The target was a glutathione transferase from the nematode Acrobeloides nanus. The site was a mostly helical surface with a hydrophobic centre and a rim of polar and charged side chains.

Target sequence: MILGLAGQDDFESAYLDSIADAQKDFYLEVEPYYCACGYGEGDKEKFHKDLFTPAAKRHLPIIEKMLKQSGYGFYAPGGLSWVDFFMAEQTHTFSGFDPETYKQYPEILKHKERVYNLPQLKDYIKSRKQTPT

Starting design, a 71-residue minibinder: MDEEKLLKMLRRVVKYASDQDDDKAERVEELIIIMYADDDDDIKKKYKNLFKRLKFMIKKFKRIKKLIKKI

The two are predicted to dock like this:
């Protein structure tokens, strides 16, 4: 299982990239909202209404579908990989910023909890320093 | 022990997370290191040093690529 974190072959590695690209596309649309929530930059309420809410409606269903297609509760069909850690951190940040929007995508939230509850990670998650993002 | 695979994962983390948020990139790499090191503190320290060196080289390469483009 641990040997598969980078992807099992070049094809799966490219697939992991495609998942991260989907999150990057979402992030790029909502970057002003991210900076407003995390660093106090700009008008958080305006960016939530004008950028985050419409982008989440377009992107989160796609991301949730990618997760469901794996069949394993992790994004890649081969199981746990680096992209699950990347996606879980994204979900942790954005669901903290707007929990009401993320309640509508329970499989994405369940994935983050699944990653954070891995036995090797629990102590780190519990003890790590809180950051704005 | 497959350091090549670890460095491959780091390159992905730097690609996707560092432009967004250096703290997020650090958290993602910490999760990877914990899973890969399997409770071995010496291995964990070794991998953190590898991540630091790779991030430095990637940032240096980006600067060199930018300078070459100006020529």
């Amino acid at each position: 299982m641990i040997l598969g974190l980078a992807g099992q072959d070049d094809f799966e590695s490219a697939y992991l990239d495609s998942i991260a690209d989907a999150q990057k596309d979402f992030y790029l649309e909502v970057e002003p909202y991210y900076c407003a929530c995390g660093y106090g930059e700009g008008d958080k309420e305006k960016f939530h209404k004008d950028l985050f809410t419409p982008a989440a409606k377009r992107h989160l269903p796609i991301i949730e579908k990618m997760l469901k297609q794996s069949g394993y509760g992790f994004y890649a069909p081969g199981g746990l990989s680096w992209v699950d850690f990347f996606m879980a951190e994204q979900t942790h940040t954005f669901s903290g910023f707007d929990p009401e929007t993320y309640k509508q995508y329970p499989e994405i939230l369940k994935h983050k909890e699944r990653v954070y509850n891995l036995p090797q990670l629990k102590d780190y998650i519990k003890s790590r320093k809180q950051t704005p993002t | 022990m497959d350091e090549e695979k670890l460095l491959k994962m780091l390159r992905r983390v730097v690609k996707y997370a560092s432009d967004q948020d250096d703290d997020k990139a650090e958290r993602v790499e910490e999760l990877i290191i914990i899973m890969y090191a399997d409770d071995d503190d010496d291995i964990k320290k070794k991998y953190k040093n590898l991540f630091k060196r790779l991030k430095f080289m990637i940032k240096k390469f980006k600067r060199i690529k930018k300078l070459i483009k100006k020529i």

The binder laid its first two helices across target Trp82, Phe85 and Phe86. Helix 1 also reached target Asp17 and Asp21, helix 2 ran toward Leu121 and Tyr124, and the connecting loop sat beside Tyr27 and Tyr34. All structures and effects on binding described here were computed, not measured.

## Trial 1: p.Tyr16Thr and p.Met35Asp

Binder Tyr16, in helix 1, lay against target Ala20, Trp82 and Phe86 and hydrogen-bonded to Asp21 and the Asp17 backbone. Binder Met35, in helix 2, touched target Phe85, Leu118, Gln120 and Leu121. With both replaced, the design ranked far lower than the start, which remained the parent sequence. The variant could not be placed reliably. Losing an aromatic ring and putting a charge among hydrophobic residues were both plausible causes.

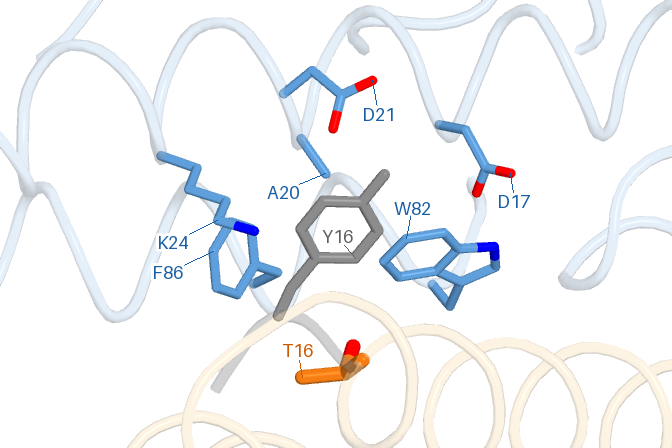
The p.Tyr16Thr variant laid onto the earlier pose, with the old side chain gray, the new one orange and target residues, including Asp21, Trp82 and Phe86, blue. Here and below, any dashes link polar atoms that lie close in one sampled model; a bond that most other predictions lack is treated as absent in the text.

## Trial 2: p.Asp19Tyr and p.Lys24Gln

Binder Asp19, in helix 1, had no stable partner, while binder Lys24, in helix 2, touched target Tyr34, Glu89 and Gln90 and hydrogen-bonded to Thr93 and the backbones of Glu89 and Thr133. The predicted effect was positive, and both mutations entered the parent sequence. Tyr19 leaned on the target's own Lys24, and binder Gln24 hydrogen-bonded to target Gln90 and Thr93. Either the added packing or the amide's ability to both donate and accept could have helped.

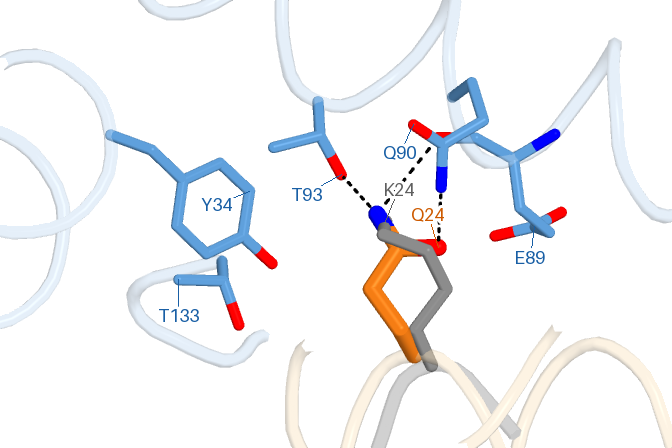
The p.Lys24Gln mutation beside target Tyr34, Glu89, Gln90, Thr93 and Thr133.

## Trial 3: p.Met1Trp and p.Met35Phe

The binder's N-terminal Met1 only grazed target Ile2, whereas Met35 occupied the pocket between target Phe85 and Leu121. This variant was predicted to bind more weakly and was dropped. Trp1 found no lasting contact. Phe35 reached target Leu80 but lost Leu121, and binder Ile34 lost Gln120. A rigid ring may have fitted poorly, although the mutations were not tested separately.

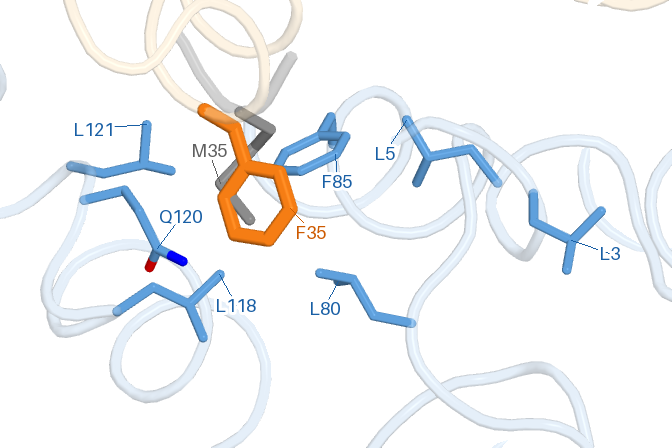
The p.Met35Phe mutation among target Leu80, Phe85, Leu118, Gln120 and Leu121.

## Trial 4: p.Asp21Pro

From the connecting loop, binder Asp21 hydrogen-bonded to target Tyr34, Tyr39 and Thr133. With proline there, the modelled interaction got stronger, and the mutation was kept. Pro21 rested against target Tyr27 and Tyr34, while binder Asp23 took over the bonds to Tyr34 and Thr133. Proline packs well on aromatic rings and restricts the backbone, so the loop probably gained a better fit at little polar cost.

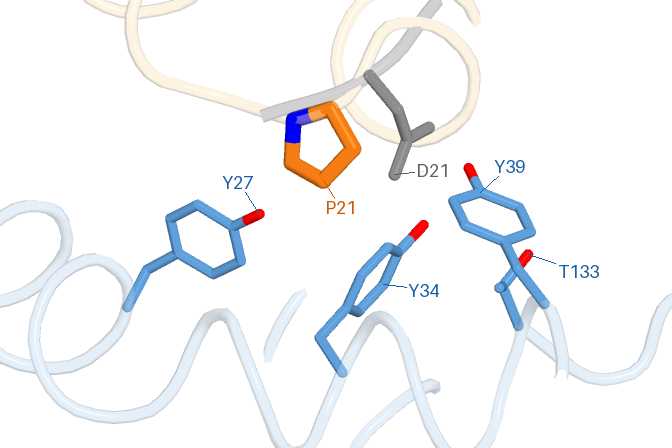
The p.Asp21Pro mutation with target Tyr27, Tyr34, Tyr39 and Thr133.

## Trial 5: p.Asp23His

Binder Asp23, early in helix 2, now held those hydrogen bonds to target Tyr34 and Thr133. Histidine left the ranking essentially unchanged and was not adopted. His23 kept only the Thr133 bond, and binder Gln24 lost a contact with Tyr34, suggesting that the bond to this tyrosine was dispensable.

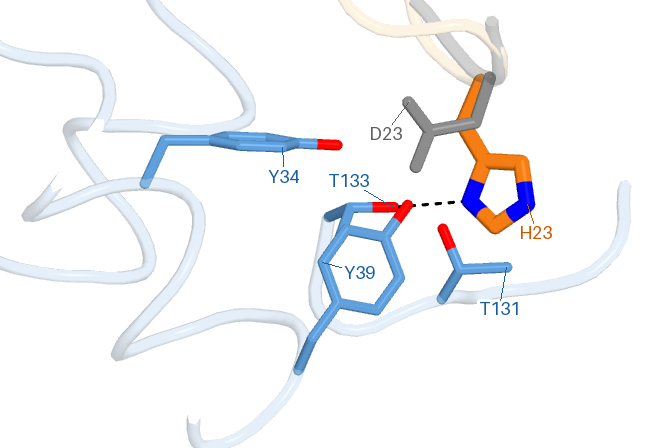
The p.Asp23His mutation near target Tyr34, Tyr39, Thr131 and Thr133.

## Trial 6: p.Gln20Phe

In the binder's loop, Gln20 hydrogen-bonded to target Gln23 and touched Phe86. The predicted effect was neutral, so glutamine stayed. Phe20 lay against target Gln23, Tyr27 and Phe86, and its extra packing may simply have offset the lost hydrogen bond.

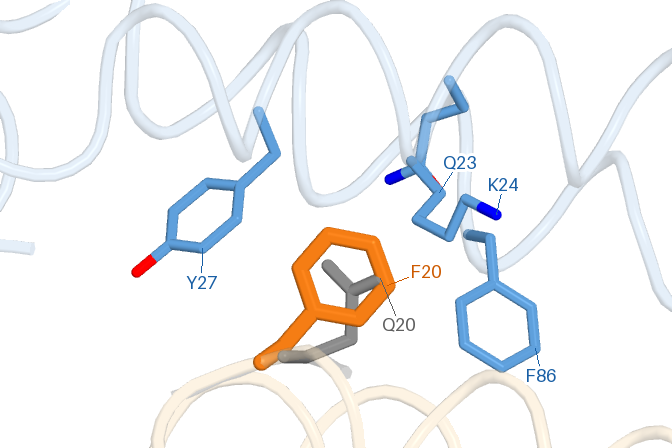
The p.Gln20Phe mutation beside target Gln23, Lys24, Tyr27 and Phe86.

## Trial 7: p.Ala17Met and p.Asp38Pro

Binder Ala17, in helix 1, touched target Phe86, and Asp38, in the loop after helix 2, made no consistent contact. The double mutant was predicted to bind more tightly and became the parent sequence. Met17 stayed on Phe86, Pro38 met target Gln120, and binder Tyr36 gained target Leu3. Methionine may have covered the aromatic surface more fully, or proline may have settled the end of the helix; their contributions could not be separated.

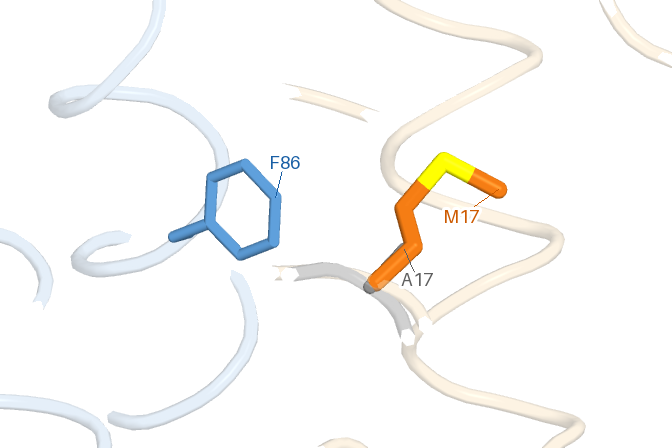
The p.Ala17Met mutation next to target Phe86.

## Trial 8: p.Lys62Trp

Binder Lys62 sat in helix 3, off the interface. The tryptophan variant ranked about level with the parent sequence and was set aside. Trp62 did not engage the target either, so its large ring presumably had nothing to contribute.

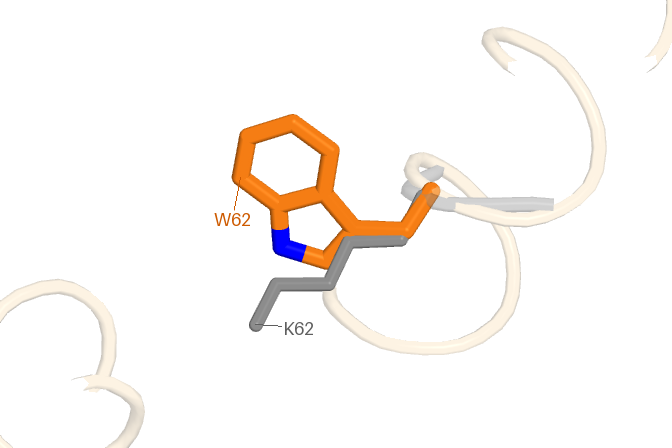
The p.Lys62Trp mutation, with no target residue near enough to draw.

## Trial 9: p.Met35His

By this point binder Met35 touched target Leu3 as well as Phe85, Leu118, Gln120 and Leu121. The modelled interaction got weaker with histidine, and methionine was retained. His35 contacted only target Leu5 and Phe85. A few contacts formed elsewhere, but binder Arg12, Val13 and Tyr36 lost packing. The polar ring seemed a poor substitute for a flexible, nonpolar chain in a leucine-lined pocket.

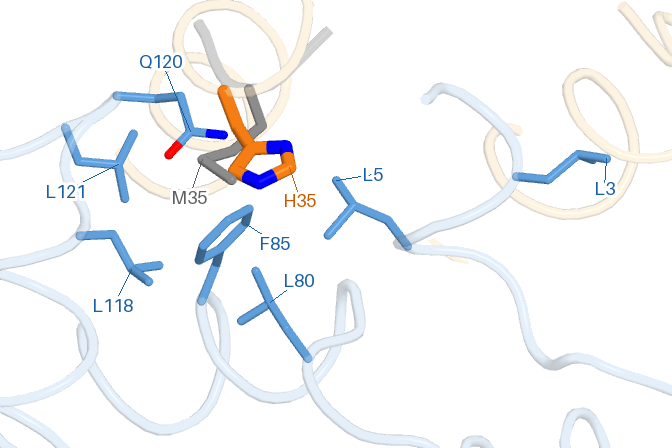
The p.Met35His mutation among target Leu3, Leu5, Phe85, Leu118 and Leu121.

## Trial 10: p.Met35Ile

Binder Met35, spanning the pocket from target Leu3 to Leu121, was next exchanged for a hydrophobic residue of similar size. The variant ranked lower and was not kept. Ile35 held target Phe85, Gln120 and Leu121 but missed Leu3 and Leu118. Hydrophobicity alone was apparently insufficient, since isoleucine branches near the backbone and lacks methionine's reach.

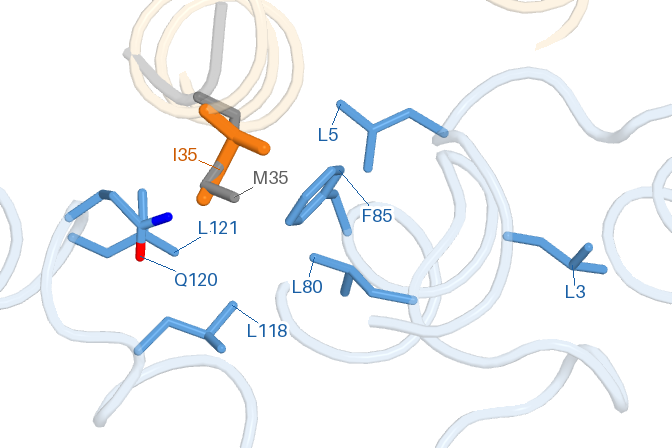
The p.Met35Ile mutation with target Leu3, Phe85, Leu118, Gln120 and Leu121.

## Trial 11: p.Met35His and p.Lys62Trp

This trial changed both the binder's pocket residue, Met35, and Lys62, which had no target partner. The predicted effect was negative, leaving the parent sequence as it was. His35 again touched only target Leu5 and Phe85, and Trp62 stayed off the interface. Given the two single mutants, histidine was the likely cause.

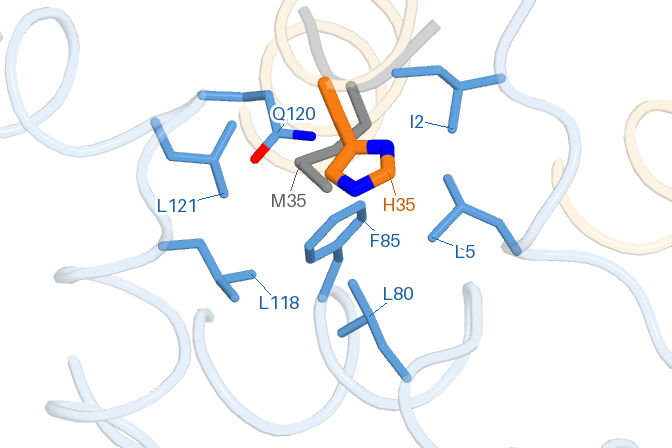
The p.Met35His mutation near target Ile2, Leu5, Phe85 and Leu121.

## Trial 12: p.Asp23His and p.Met35His

These mutations lay at opposite ends of binder helix 2, where Asp23 bonded to target Tyr34 and Thr133 and Met35 filled the pocket beside Phe85. Weaker binding was predicted, and neither was carried forward. His23 hydrogen-bonded to target Thr131 and touched Thr133. His35 met Leu80, Phe85, Gln120 and Leu121 but missed Leu3 and Leu118. As p.Asp23His alone had been neutral, losing methionine probably explained the result.

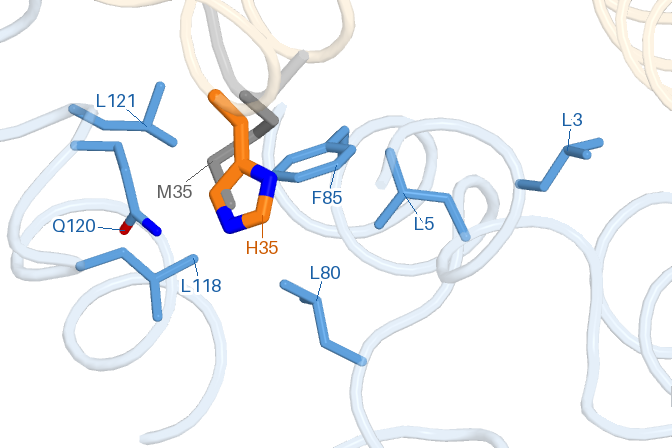
The p.Met35His mutation beside target Leu80, Phe85, Gln120 and Leu121.

## Trial 13: p.Arg12Lys and p.Met35His

Binder Arg12, in helix 1, formed a salt bridge with target Asp17 and lay against Trp82, while Met35 sat among Phe85 and the neighbouring leucines. The pair ranked lower and was discarded. Lys12 kept the salt bridge and hydrogen-bonded to target Ser13 but left Trp82, and His35 lost Leu3, Leu118 and Leu121. Histidine alone could have accounted for this, leaving the role of lysine unclear.

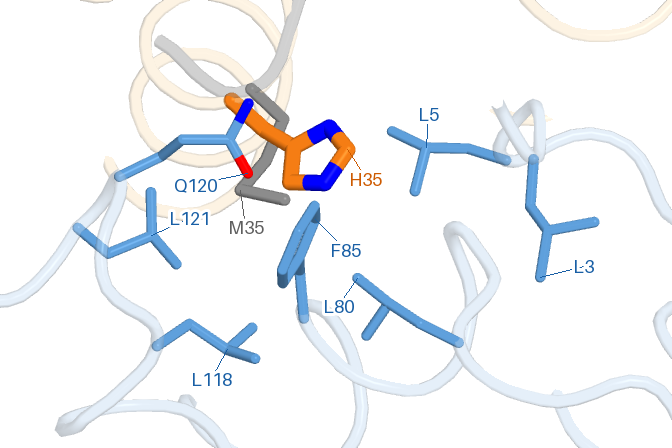
The p.Met35His mutation with target Leu5, Leu80, Phe85 and Gln120.

## Trial 14: p.Glu4Ala and p.Arg12Lys

In binder helix 1, Glu4 had no regular target contact, and Arg12 engaged target Asp17 and Trp82. The modelled interaction weakened, so the parent sequence stood. Ala4 remained off the interface, while Lys12 kept both partners and added a hydrogen bond to target Ser13. The contacts therefore did not explain the outcome. Arginine's broad guanidinium group may have suited the site better, but an indirect effect of p.Glu4Ala could not be excluded.

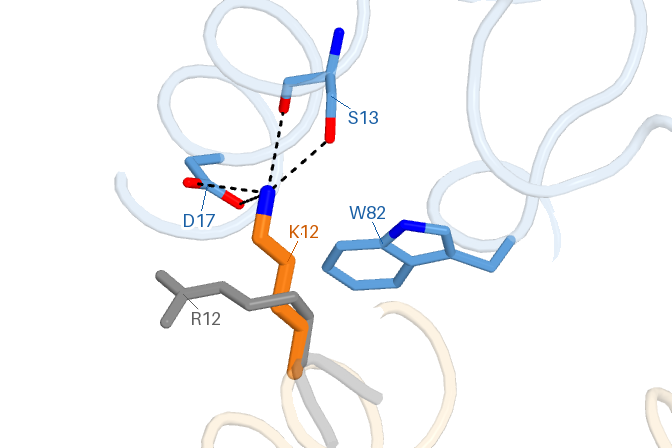
The p.Arg12Lys mutation beside target Ser13, Asp17 and Trp82.

## Trial 15: p.Val13Tyr

Binder Val13, in helix 1, nestled against target Trp82 and Phe86. Tyrosine had a large negative predicted effect and was rejected. Tyr13 kept only Phe86, and binder Tyr36 lost target Leu3. The ring was probably too bulky for a spot where the helix came close to the target.

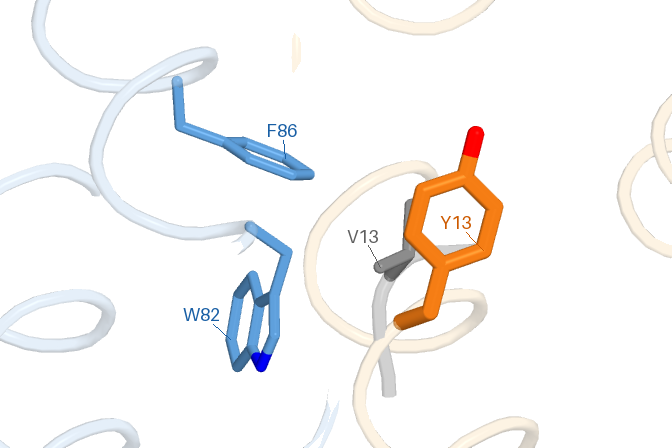
The p.Val13Tyr mutation with target Trp82 and Phe86.

## Trial 16: p.Lys5Ile and p.Ile34Met

Binder Lys5, in helix 1, touched target Ala6 and hydrogen-bonded to the Gly7 backbone, while Ile34, in helix 2, contacted target Gln120, Leu121 and Tyr124. Predicted binding hardly changed, and neither mutation was kept. Ile5 merely brushed Ala6 and Met34 retained only Tyr124, though binder Met35 gained target Leu5. These edge positions seemed tolerant, unless opposing effects had cancelled.

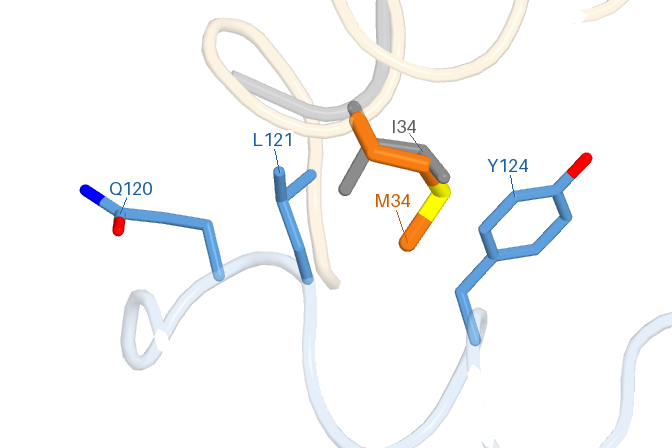
The p.Ile34Met mutation near target Gln120, Leu121 and Tyr124.

## Trial 17: p.Val13Leu

This mutation added one carbon to binder Val13, which rested on target Trp82 and Phe86. The variant was predicted to bind far more weakly, and valine stayed. Leu13 still touched both rings, and the only loss was between binder Tyr36 and target Leu3, so the contacts hardly explained the size of the drop. Together with the tyrosine result, it suggested a space too tight for anything longer than valine.

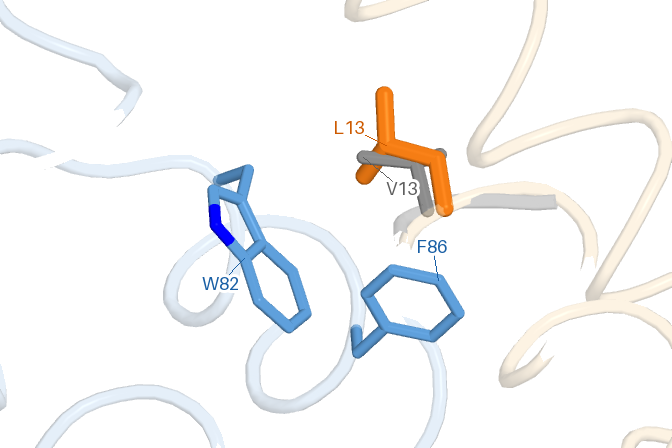
The p.Val13Leu mutation with target Trp82 and Phe86.

## The resulting design and what the target wants

The best design came from trial 7 and carried p.Ala17Met, p.Asp19Tyr, p.Asp21Pro, p.Lys24Gln and p.Asp38Pro. It ranked far higher than the start, and its interface was predicted with confidence.

Final sequence: MDEEKLLKMLRRVVKYMSYQPDDQAERVEELIIIMYAPDDDDIKKKYKNLFKRLKFMIKKFKRIKKLIKKI

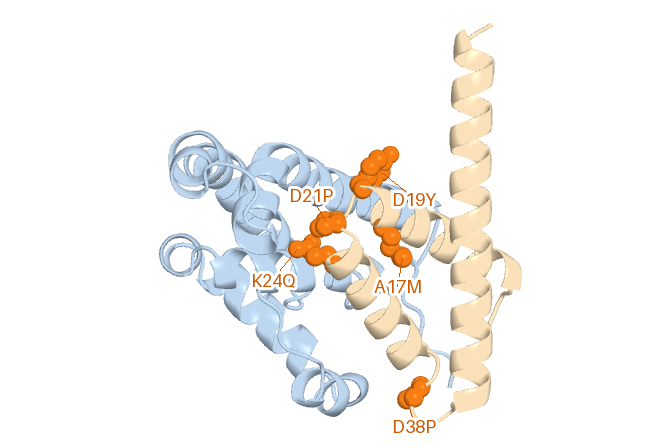
The whole final complex, with the target pale blue, the binder pale orange and the side chains that differ from the start as orange spheres.

The predictions favored a closely fitted hydrophobic face over target Trp82, Phe85 and Phe86. The clearest preferences were a compact valine at binder position 13 and a long, flexible methionine at 35. Binder Met9, Val28, Leu31 and Ile32 completed that face but were never varied. Binder Tyr16 and Arg12 linked aromatic packing to the target's Asp21 and Asp17 and appeared worth keeping, although neither was mutated alone.

Around this core, the predictions favored proline at binder position 21, against the target's tyrosines. They also favored aromatic Tyr19 with neutral, polar Gln24, and nonpolar Met17 with Pro38, each supported only as a pair. Binder positions 20 and 23 accepted other chemistry, and bulk at 62 brought no gain. The changes to avoid, by these predictions, were larger side chains at position 13 and charged, polar, aromatic or branched replacements at 35.